# Mutating a minibinder against an Ancylostoma EGF-like domain-containing protein

Target, possibly one domain of the protein: MYVNFRLDHILLLKLSFFDICDPEKSAKCDNGGFPHPRDCNKCICPGGYGGPLCNQLPNDCEQGVKVEAEDDWEELTAYVQNLKDDGSYATCTYWITAPSDKKIEIKIESIHSKDPTIGCAKGGVEIKANANHTLTGYRYCVEPEGNFVIKSHSNRVPVILYSGVPVFVTMARLEYRYVN

Starting 65-residue minibinder: QKEEKKEKLKKEYKKISQEFVKIFVKSFFYLKKKGLLNDESEEILIDLFEFFQKILREILKKLIQ

The predicted pose of the binder on its target:
């Protein structure tokens, strides 16, 4: 009964997931977050978002801040040190924001990360410029060539500094502005 | 108690390290903006900074053993 076995397994998983959280009584998570199946009033947030409804900075560092873009280039200095001893990543999240009808442009002026490799696995800067907040952003661990400009599809861009190597610091200097 | 003192030392280490990193990052980018660094001097500064941070971590490890 191959079909019956697969249907029973899938149905059990779906019923387990739906029966745990009543949509009317569960958290209304923002930015692509979803209710935790074991605590339906808690949100599981995508990277770059935190708070009980995924609408705040994720409190991953002390220096993370929201900055408001203007129509001229402004500078952001961002960094994170990994002080963890368990092999996990340290992150520090910044938000670049703009008025709701604007898009954001970002340039990476300078970046330093430990042992930059393809995929930037040991550390880098993730820039979430896609309108879909659940997608990972583009990751950089060396300066892009030329005057490359990242253009967002939204008026909010999480910028996530990450370091996966104990003691080491990822740091970057960015410029940002809003455009139409 | 001894375990509480270990946690207090870890907290102070993290606080000191965070302040040092903050000052280093600001100073590094300031020097770079002023044109006072080239590729070689940037590498030297970063290597020295990371070596110092490793020493601080080793000192903490010995203090809490």
């Amino acid at each position: 009964m191959y079909v019956n076995f697969r249907l029973d397994h899938i149905l059990l998983l779906k019923l387990s997931f739906f029966d745990i959280c009543d949509p009317e009584k569960s958290a209304k998570c923002d930015n692509g977050g979803f209710p935790h199946p074991r605590d339906c009033n808690k949100c599981i947030c995508p990277g770059g978002y935190g708070g009980p409804l995924c609408n705040q900075l994720p409190n991953d560092c002390e220096q993370g801040v929201k900055v408001e873009a203007e129509d001229d280039w402004e500078e952001l200095t961002a960094y994170v040190q990994n002080l963890k001893d368990d092999g996990s990543y340290a992150t520090c999240t910044y938000w670049i924001t703009a008025p709701s009808d604007k898009k954001i442009e970002i340039k990476i002026e300078s970046i330093h990360s430990k042992d930059p490799t393809i995929g930037c696995a040991k550390g880098g800067v993730e820039i979430k410029a896609n309108a879909n907040h659940t997608l990972t952003g583009y990751r950089y661990c060396v300066e892009p060539e030329g005057n490359f400009v990242i253009k967002s599809h939204s008026n909010r861009v999480p910028v996530i500094l990450y370091s996966g190597v104990p003691v080491f610091v990822t740091m970057a200097r960015l410029e940002y502005r809003y455009v139409n | 108690q001894k375990e509480e003192k270990k946690e207090k030392l870890k907290k102070e280490y993290k606080k000191i390290s965070q302040e040092f990193v903050k000052i280093f990052v600001k100073s590094f980018f300031y020097l770079k903006k002023k044109g006072l660094l080239n590729d070689e001097s940037e590498e030297i500064l970063i290597d020295l900074f990371e070596f110092f941070q490793k020493i601080l971590r080793e000192i903490l490890k010995k203090l809490i053993q």

The target site spans strands carrying Tyr79, His112 and Met171, and loops carrying Gln81, Leu83 and the hydrophobic run Val167, Phe168 and Val169. Binder helix 1 covers the strands and reaches target Leu83, while helix 2 mainly follows the hydrophobic run.

All structures and binding effects here are computational predictions rather than measurements. Each mutant is built on and compared with the incumbent, the best design so far, and its mutations carry forward only if it takes that place.

## 1. Lys32Thr

Lys32, in binder helix 1, hydrogen-bonds to target Ser110. Threonine is disfavored by the calculation. It makes no lasting target contact, probably because it is too short to reach.

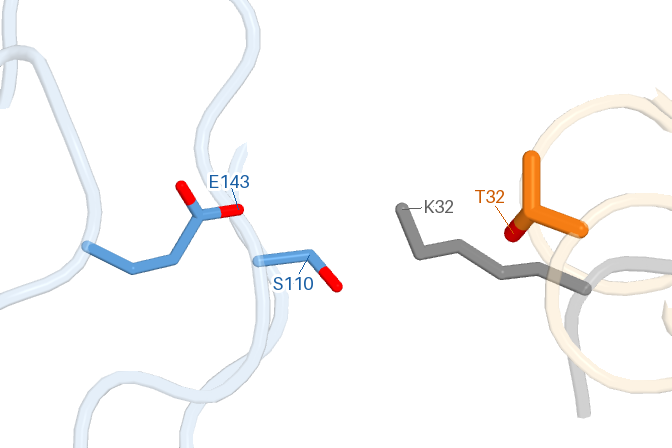
Lys32Thr near target Ser110 and Glu143, with the old side chain gray, the new orange and target residues blue. In every panel, a dashed line is a polar contact in that particular model; the description keeps to bonds found in a majority of the models.

## 2. Phe24Met and Phe29Ile

Both helix 1 rings rest on target Met171, and Phe29 also covers target Thr77, Ala172 and Arg173. The pair gives a large predicted loss. No reliable pose emerges, suggesting that aromatic packing anchors the binder, though neither mutation is isolated.

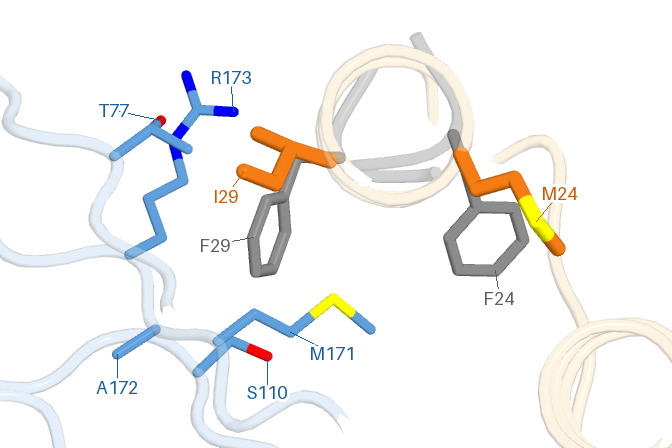
Phe24Met and Phe29Ile laid onto the earlier pose, near target Thr77, Met171 and Arg173.

## 3. Phe29Leu

Binder Phe29 bridges target Thr77 and the Met171 strand. Leucine is expected to hurt badly. It keeps target Met171, Ala172 and Arg173 but misses Thr77, and binder Tyr13 and Lys14 leave target Leu83. Hydrophobicity alone seems insufficient without the ring's breadth.

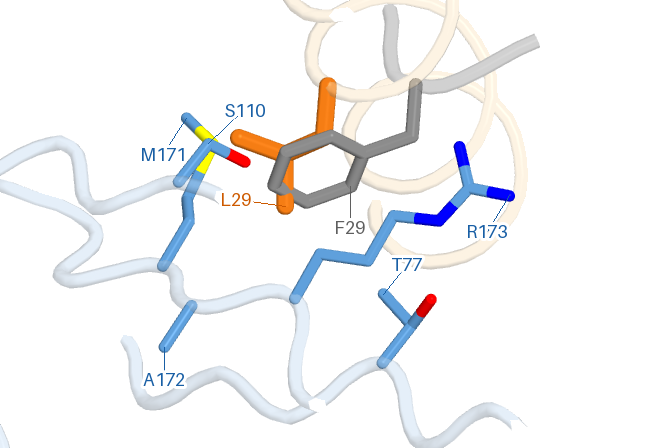
Phe29Leu beside target Thr77, Met171 and Arg173.

## 4. Lys22Leu and Ile46Met

Binder Lys22 grazes target Tyr79, while Ile46, in helix 2, sits against target His112 and Met171. The predicted effect is negative. Leu22 settles on Tyr79 and Met46 adds target Phe168, but helix 1 loses contacts with target Gln81 and Leu83, which may outweigh the added packing.

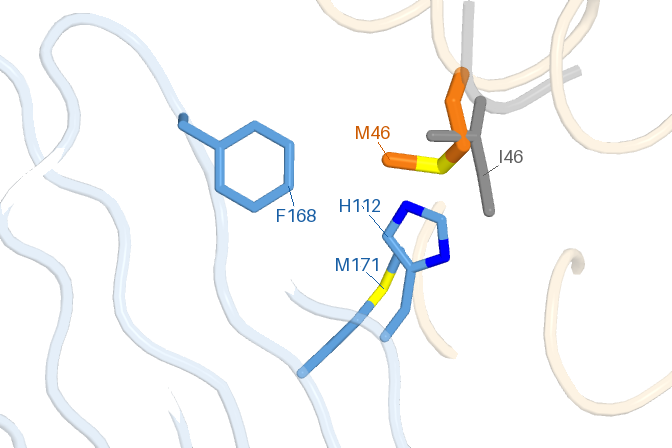
Ile46Met with target His112, Phe168 and Met171.

## 5. Ser17Tyr and Phe24Leu

Ser17, in helix 1, hydrogen-bonds to target Gln81 and touches Leu83; binder Phe24 meets target Met171. The calculation disfavors this mutant. Tyr17 keeps both neighbors without the hydrogen bond, and Leu24 loses steady contact. Extra bulk at 17 or shorter reach at 24 could be responsible.

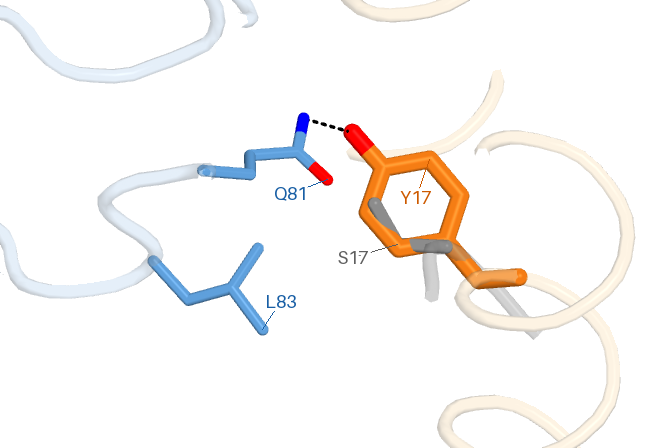
Ser17Tyr beside target Gln81 and Leu83.

## 6. Gln18Pro and Val25Gly

Binder Gln18 brushes target Gln81 and Leu83, and binder Val25 lies against target Tyr79 and Met171. The predicted loss is large, and the model cannot place the binder reliably. Proline and glycine both tend to destabilize helices, and glycine also removes a packing side chain, so either may contribute.

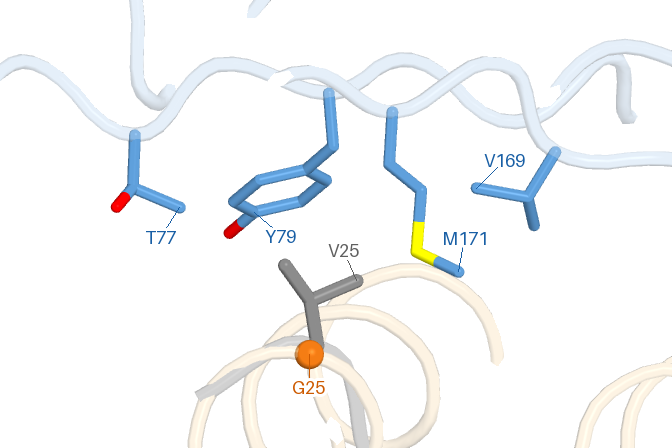
Val25Gly laid onto the earlier pose, near target Tyr79 and Met171.

## 7. Lys22Arg

Lys22, in helix 1, only skims target Tyr79. Arginine is expected to hurt. It packs against that ring, while binder Tyr13 loses target Leu83. As in mutant 4, closer contact here may come at a cost further along the helix.

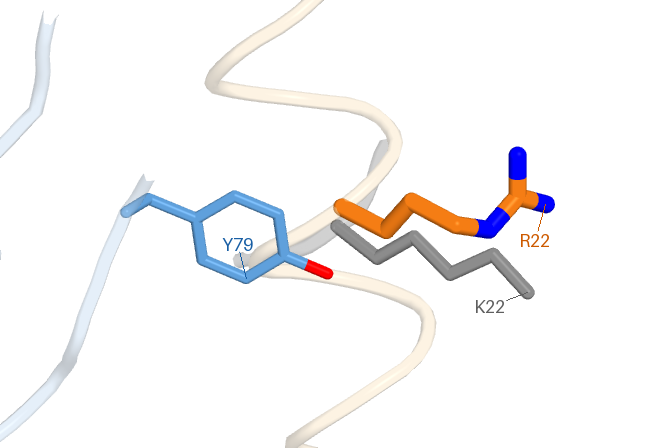
Lys22Arg next to target Tyr79.

## 8. Ser17Ala

Binder Ser17 contacts target Leu83 and hydrogen-bonds to target Gln81. Alanine brings a large predicted gain, and this mutant becomes the incumbent.

Ala17 scarcely meets Gln81, but binder Lys10 and Lys14 now form salt bridges with target Asp85, and Lys14 hydrogen-bonds to the Leu83 backbone. Small and helix-favoring, alanine may let this stretch settle against the loop, outweighing lost contacts such as binder Lys32's hydrogen bond to target Ser110.

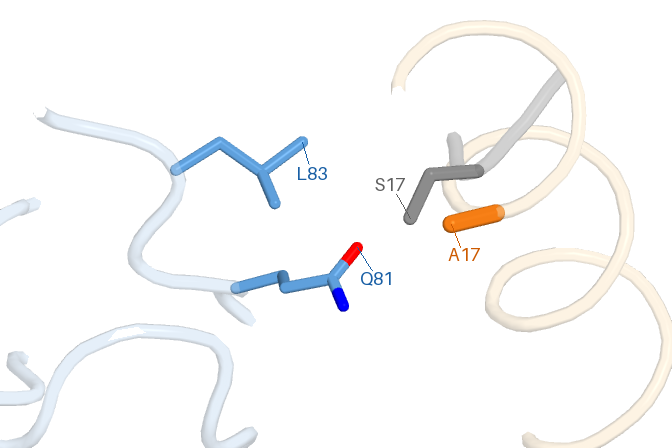
Ser17Ala beside target Gln81 and Leu83.

## 9. Lys32Glu and Glu50Tyr

Binder Lys32 now only grazes target Ser110, as helix 2's Glu50 does target Phe168. Together the mutations give a predicted loss. Glu32 hydrogen-bonds to target Ser110 and His112 but approaches the like-charged Glu143. Tyr50 packs along the hydrophobic run and hydrogen-bonds to the target Val169 backbone.

The pose shifts, costing binder Lys10 its salt bridge and Lys14 its hold on target Leu83. That shift or charge repulsion could outweigh the new bonds.

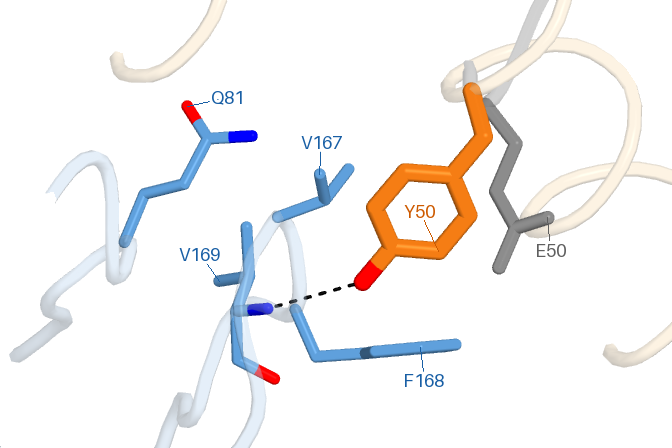
Glu50Tyr near target Val167, Phe168 and Val169, with the old binder laid onto the new pose.

## 10. Glu19Lys and Phe49Asn

Glu19, in helix 1, has no stable target partner; Phe49, in helix 2, rests on target Val169 and Met171. The calculation favors the pair, and both enter the incumbent.

Lys19 remains unengaged and Asn49 hardly reaches Val169, but binder Ala17, Val21 and Phe24 gain packing on target Leu83, Gln81 and Val169, respectively. Binder Lys14 loses its polar bonds. Removing the ring may let helix 1 seat differently, though the charge reversal could also matter.

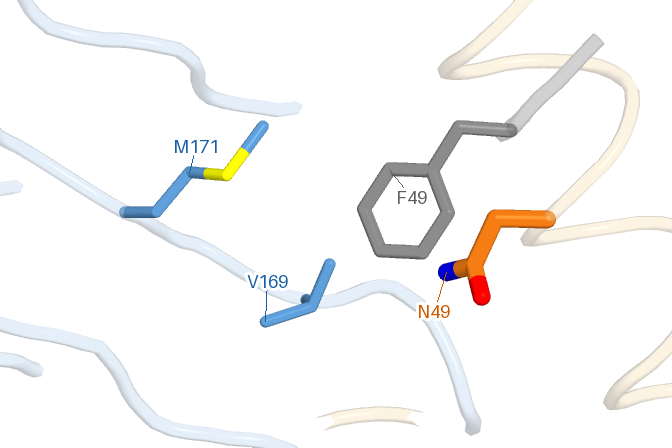
Phe49Asn with target Val169 and Met171.

## 11. Glu50Tyr

Binder Glu50 now forms a salt bridge with target Lys114 and touches Phe168. Predicted binding is essentially unchanged, so the incumbent stays. Tyr50 lies against target Lys114, Val167 and Phe168, apparently trading a charge pair for comparable packing. This hints that Lys32Glu hurt mutant 9, although the background differs.

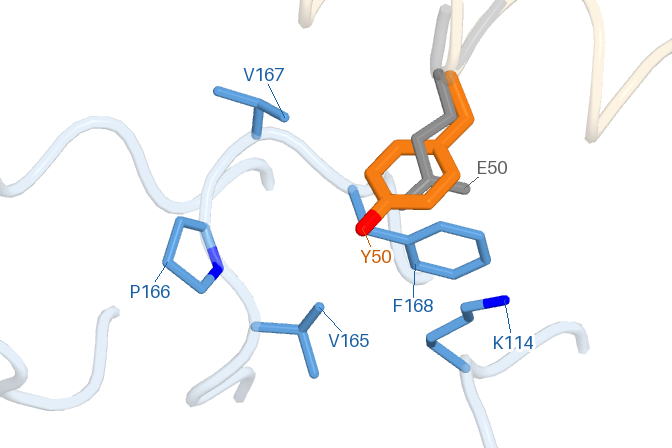
Glu50Tyr among target Lys114, Val167 and Phe168.

## 12. Phe24Met and Gln53Asp

Binder Phe24 covers target Val169 and Met171; Gln53, in helix 2, hydrogen-bonds to target Gln81 and touches Val167. The predicted effect is strongly negative. Met24 keeps only Val169, Asp53 keeps only Val167, and binder Ile46 leaves target His112 and Met171. Thinner packing on Met171 and the missing hydrogen bond are both plausible causes.

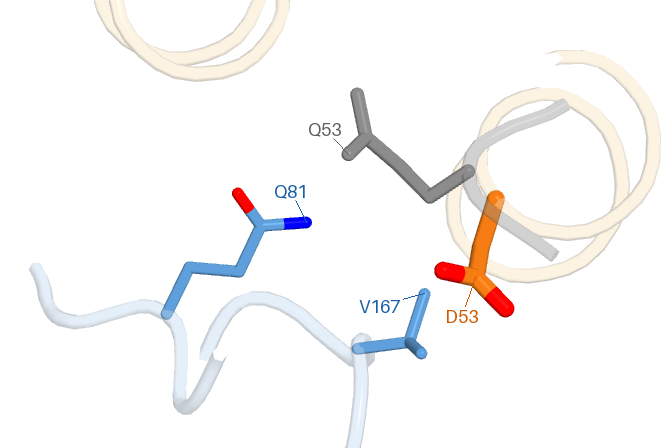
Gln53Asp near target Gln81 and Val167.

## 13. Phe28Tyr

Phe28, in helix 1, contacts target His112 and Met171. Tyrosine is disfavored by the calculation. It retains only Met171, while binder Phe29 loses His112 and binder Ile46 loses Met171. The added hydroxyl probably disturbs this closely packed cluster.

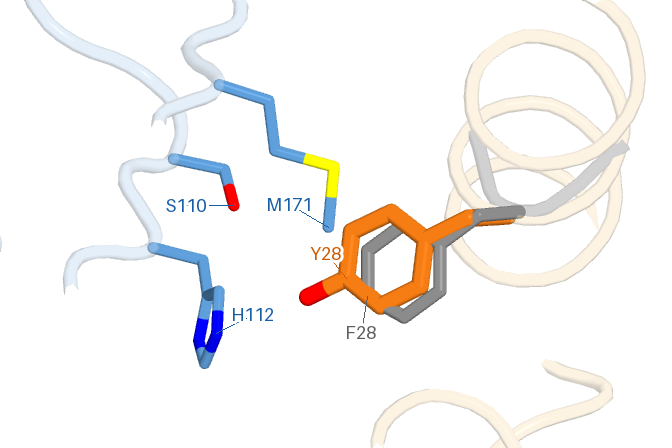
Phe28Tyr beside target Ser110, His112 and Met171.

## 14. Phe29Ala and Glu42Arg

Binder Phe29 spreads over target Thr77, His112 and Met171 through Arg173, while Glu42, in helix 2, brushes His112. A large predicted loss follows. Neither new residue holds a target contact, and the binder adopts a different pose. Given mutant 3, losing the ring is the likelier cause.

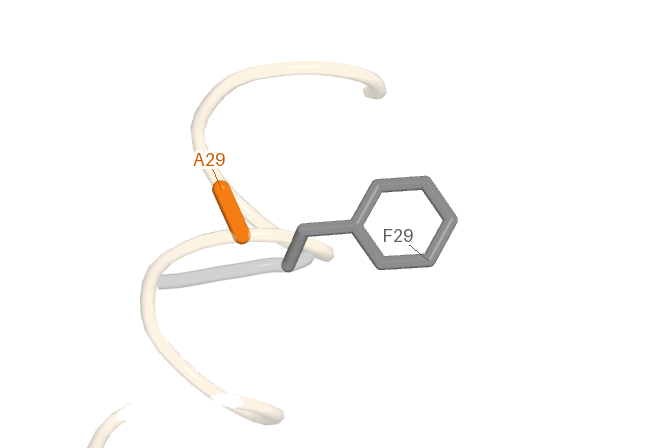
Phe29Ala, with the old binder laid onto the new pose and no target residue close enough to draw.

## 15. Gln18Arg and Val21Ala

In helix 1, Gln18 rests on target Leu83, and Val21 on target Gln81 and Val169. The pair is expected to help and joins the incumbent. Arg18 forms a salt bridge with target Glu62, while Ala21 only skims target Tyr79, Gln81 and Val169. The charge pair, the smaller helix-favoring residue or both could explain the gain.

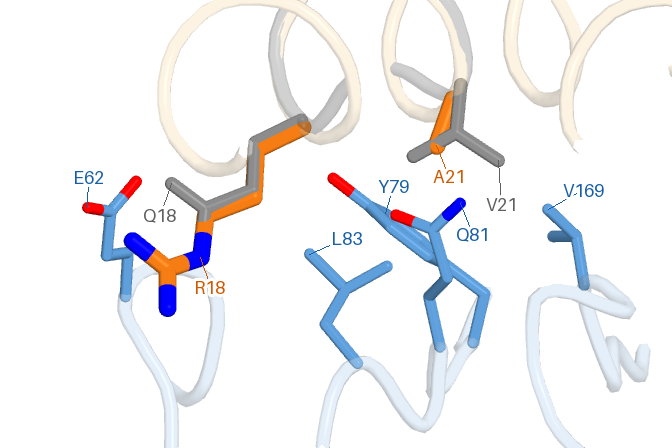
Gln18Arg and Val21Ala with target Glu62, Tyr79, Gln81, Leu83 and Val169.

## 16. Lys54Leu

Lys54, in helix 2, leans on target Val167. The calculation is indifferent to leucine, and the incumbent stands. Leu54 keeps the same contact, suggesting that either side chain's hydrocarbon serves.

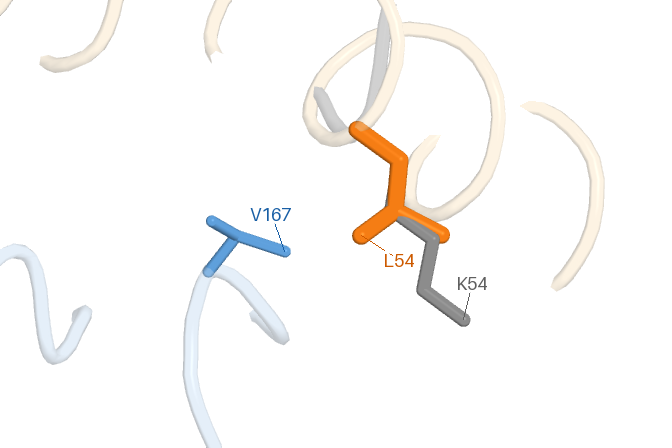
Lys54Leu next to target Val167.

## What this target wants

The best design is mutant 15, carrying Ser17Ala, Gln18Arg, Glu19Lys, Val21Ala and Phe49Asn. It has a confidently modelled interface and a large predicted gain over the start.

Final sequence: QKEEKKEKLKKEYKKIARKFAKIFVKSFFYLKKKGLLNDESEEILIDLNEFFQKILREILKKLIQ

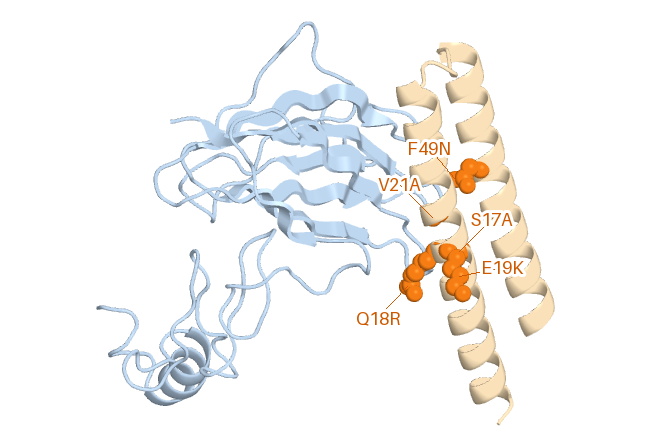
The final complex, with the target pale blue, the binder pale orange and side chains that differ from the start as orange spheres.

The predictions favor a hydrophobic cluster around target Met171, built from binder Phe24, Val25, Phe28, Phe29 and Ile46. Single mutations support phenylalanine at 28 and especially 29; evidence for the others comes from paired changes.

Near the target's Gln81 loop, they favor alanine at binder position 17 and, as a pair, alanine at 21 with an arginine at 18 that reaches target Glu62. Binder Asn49 with Lys19 is likewise preferred. In the final model, binder Lys33, Glu50 and Gln53 make polar links to target Glu75, Lys114 and Gln81, respectively. Binder position 50 tolerates tyrosine, and 54 tolerates leucine.

The predictions argue against shrinking the cluster's rings, adding a hydroxyl at 28, replacing binder Lys22 or Lys32 with the residues tried, or putting proline and glycine together into helix 1. Added local contacts tend not to be favored when helix 1 loses contact with target Leu83.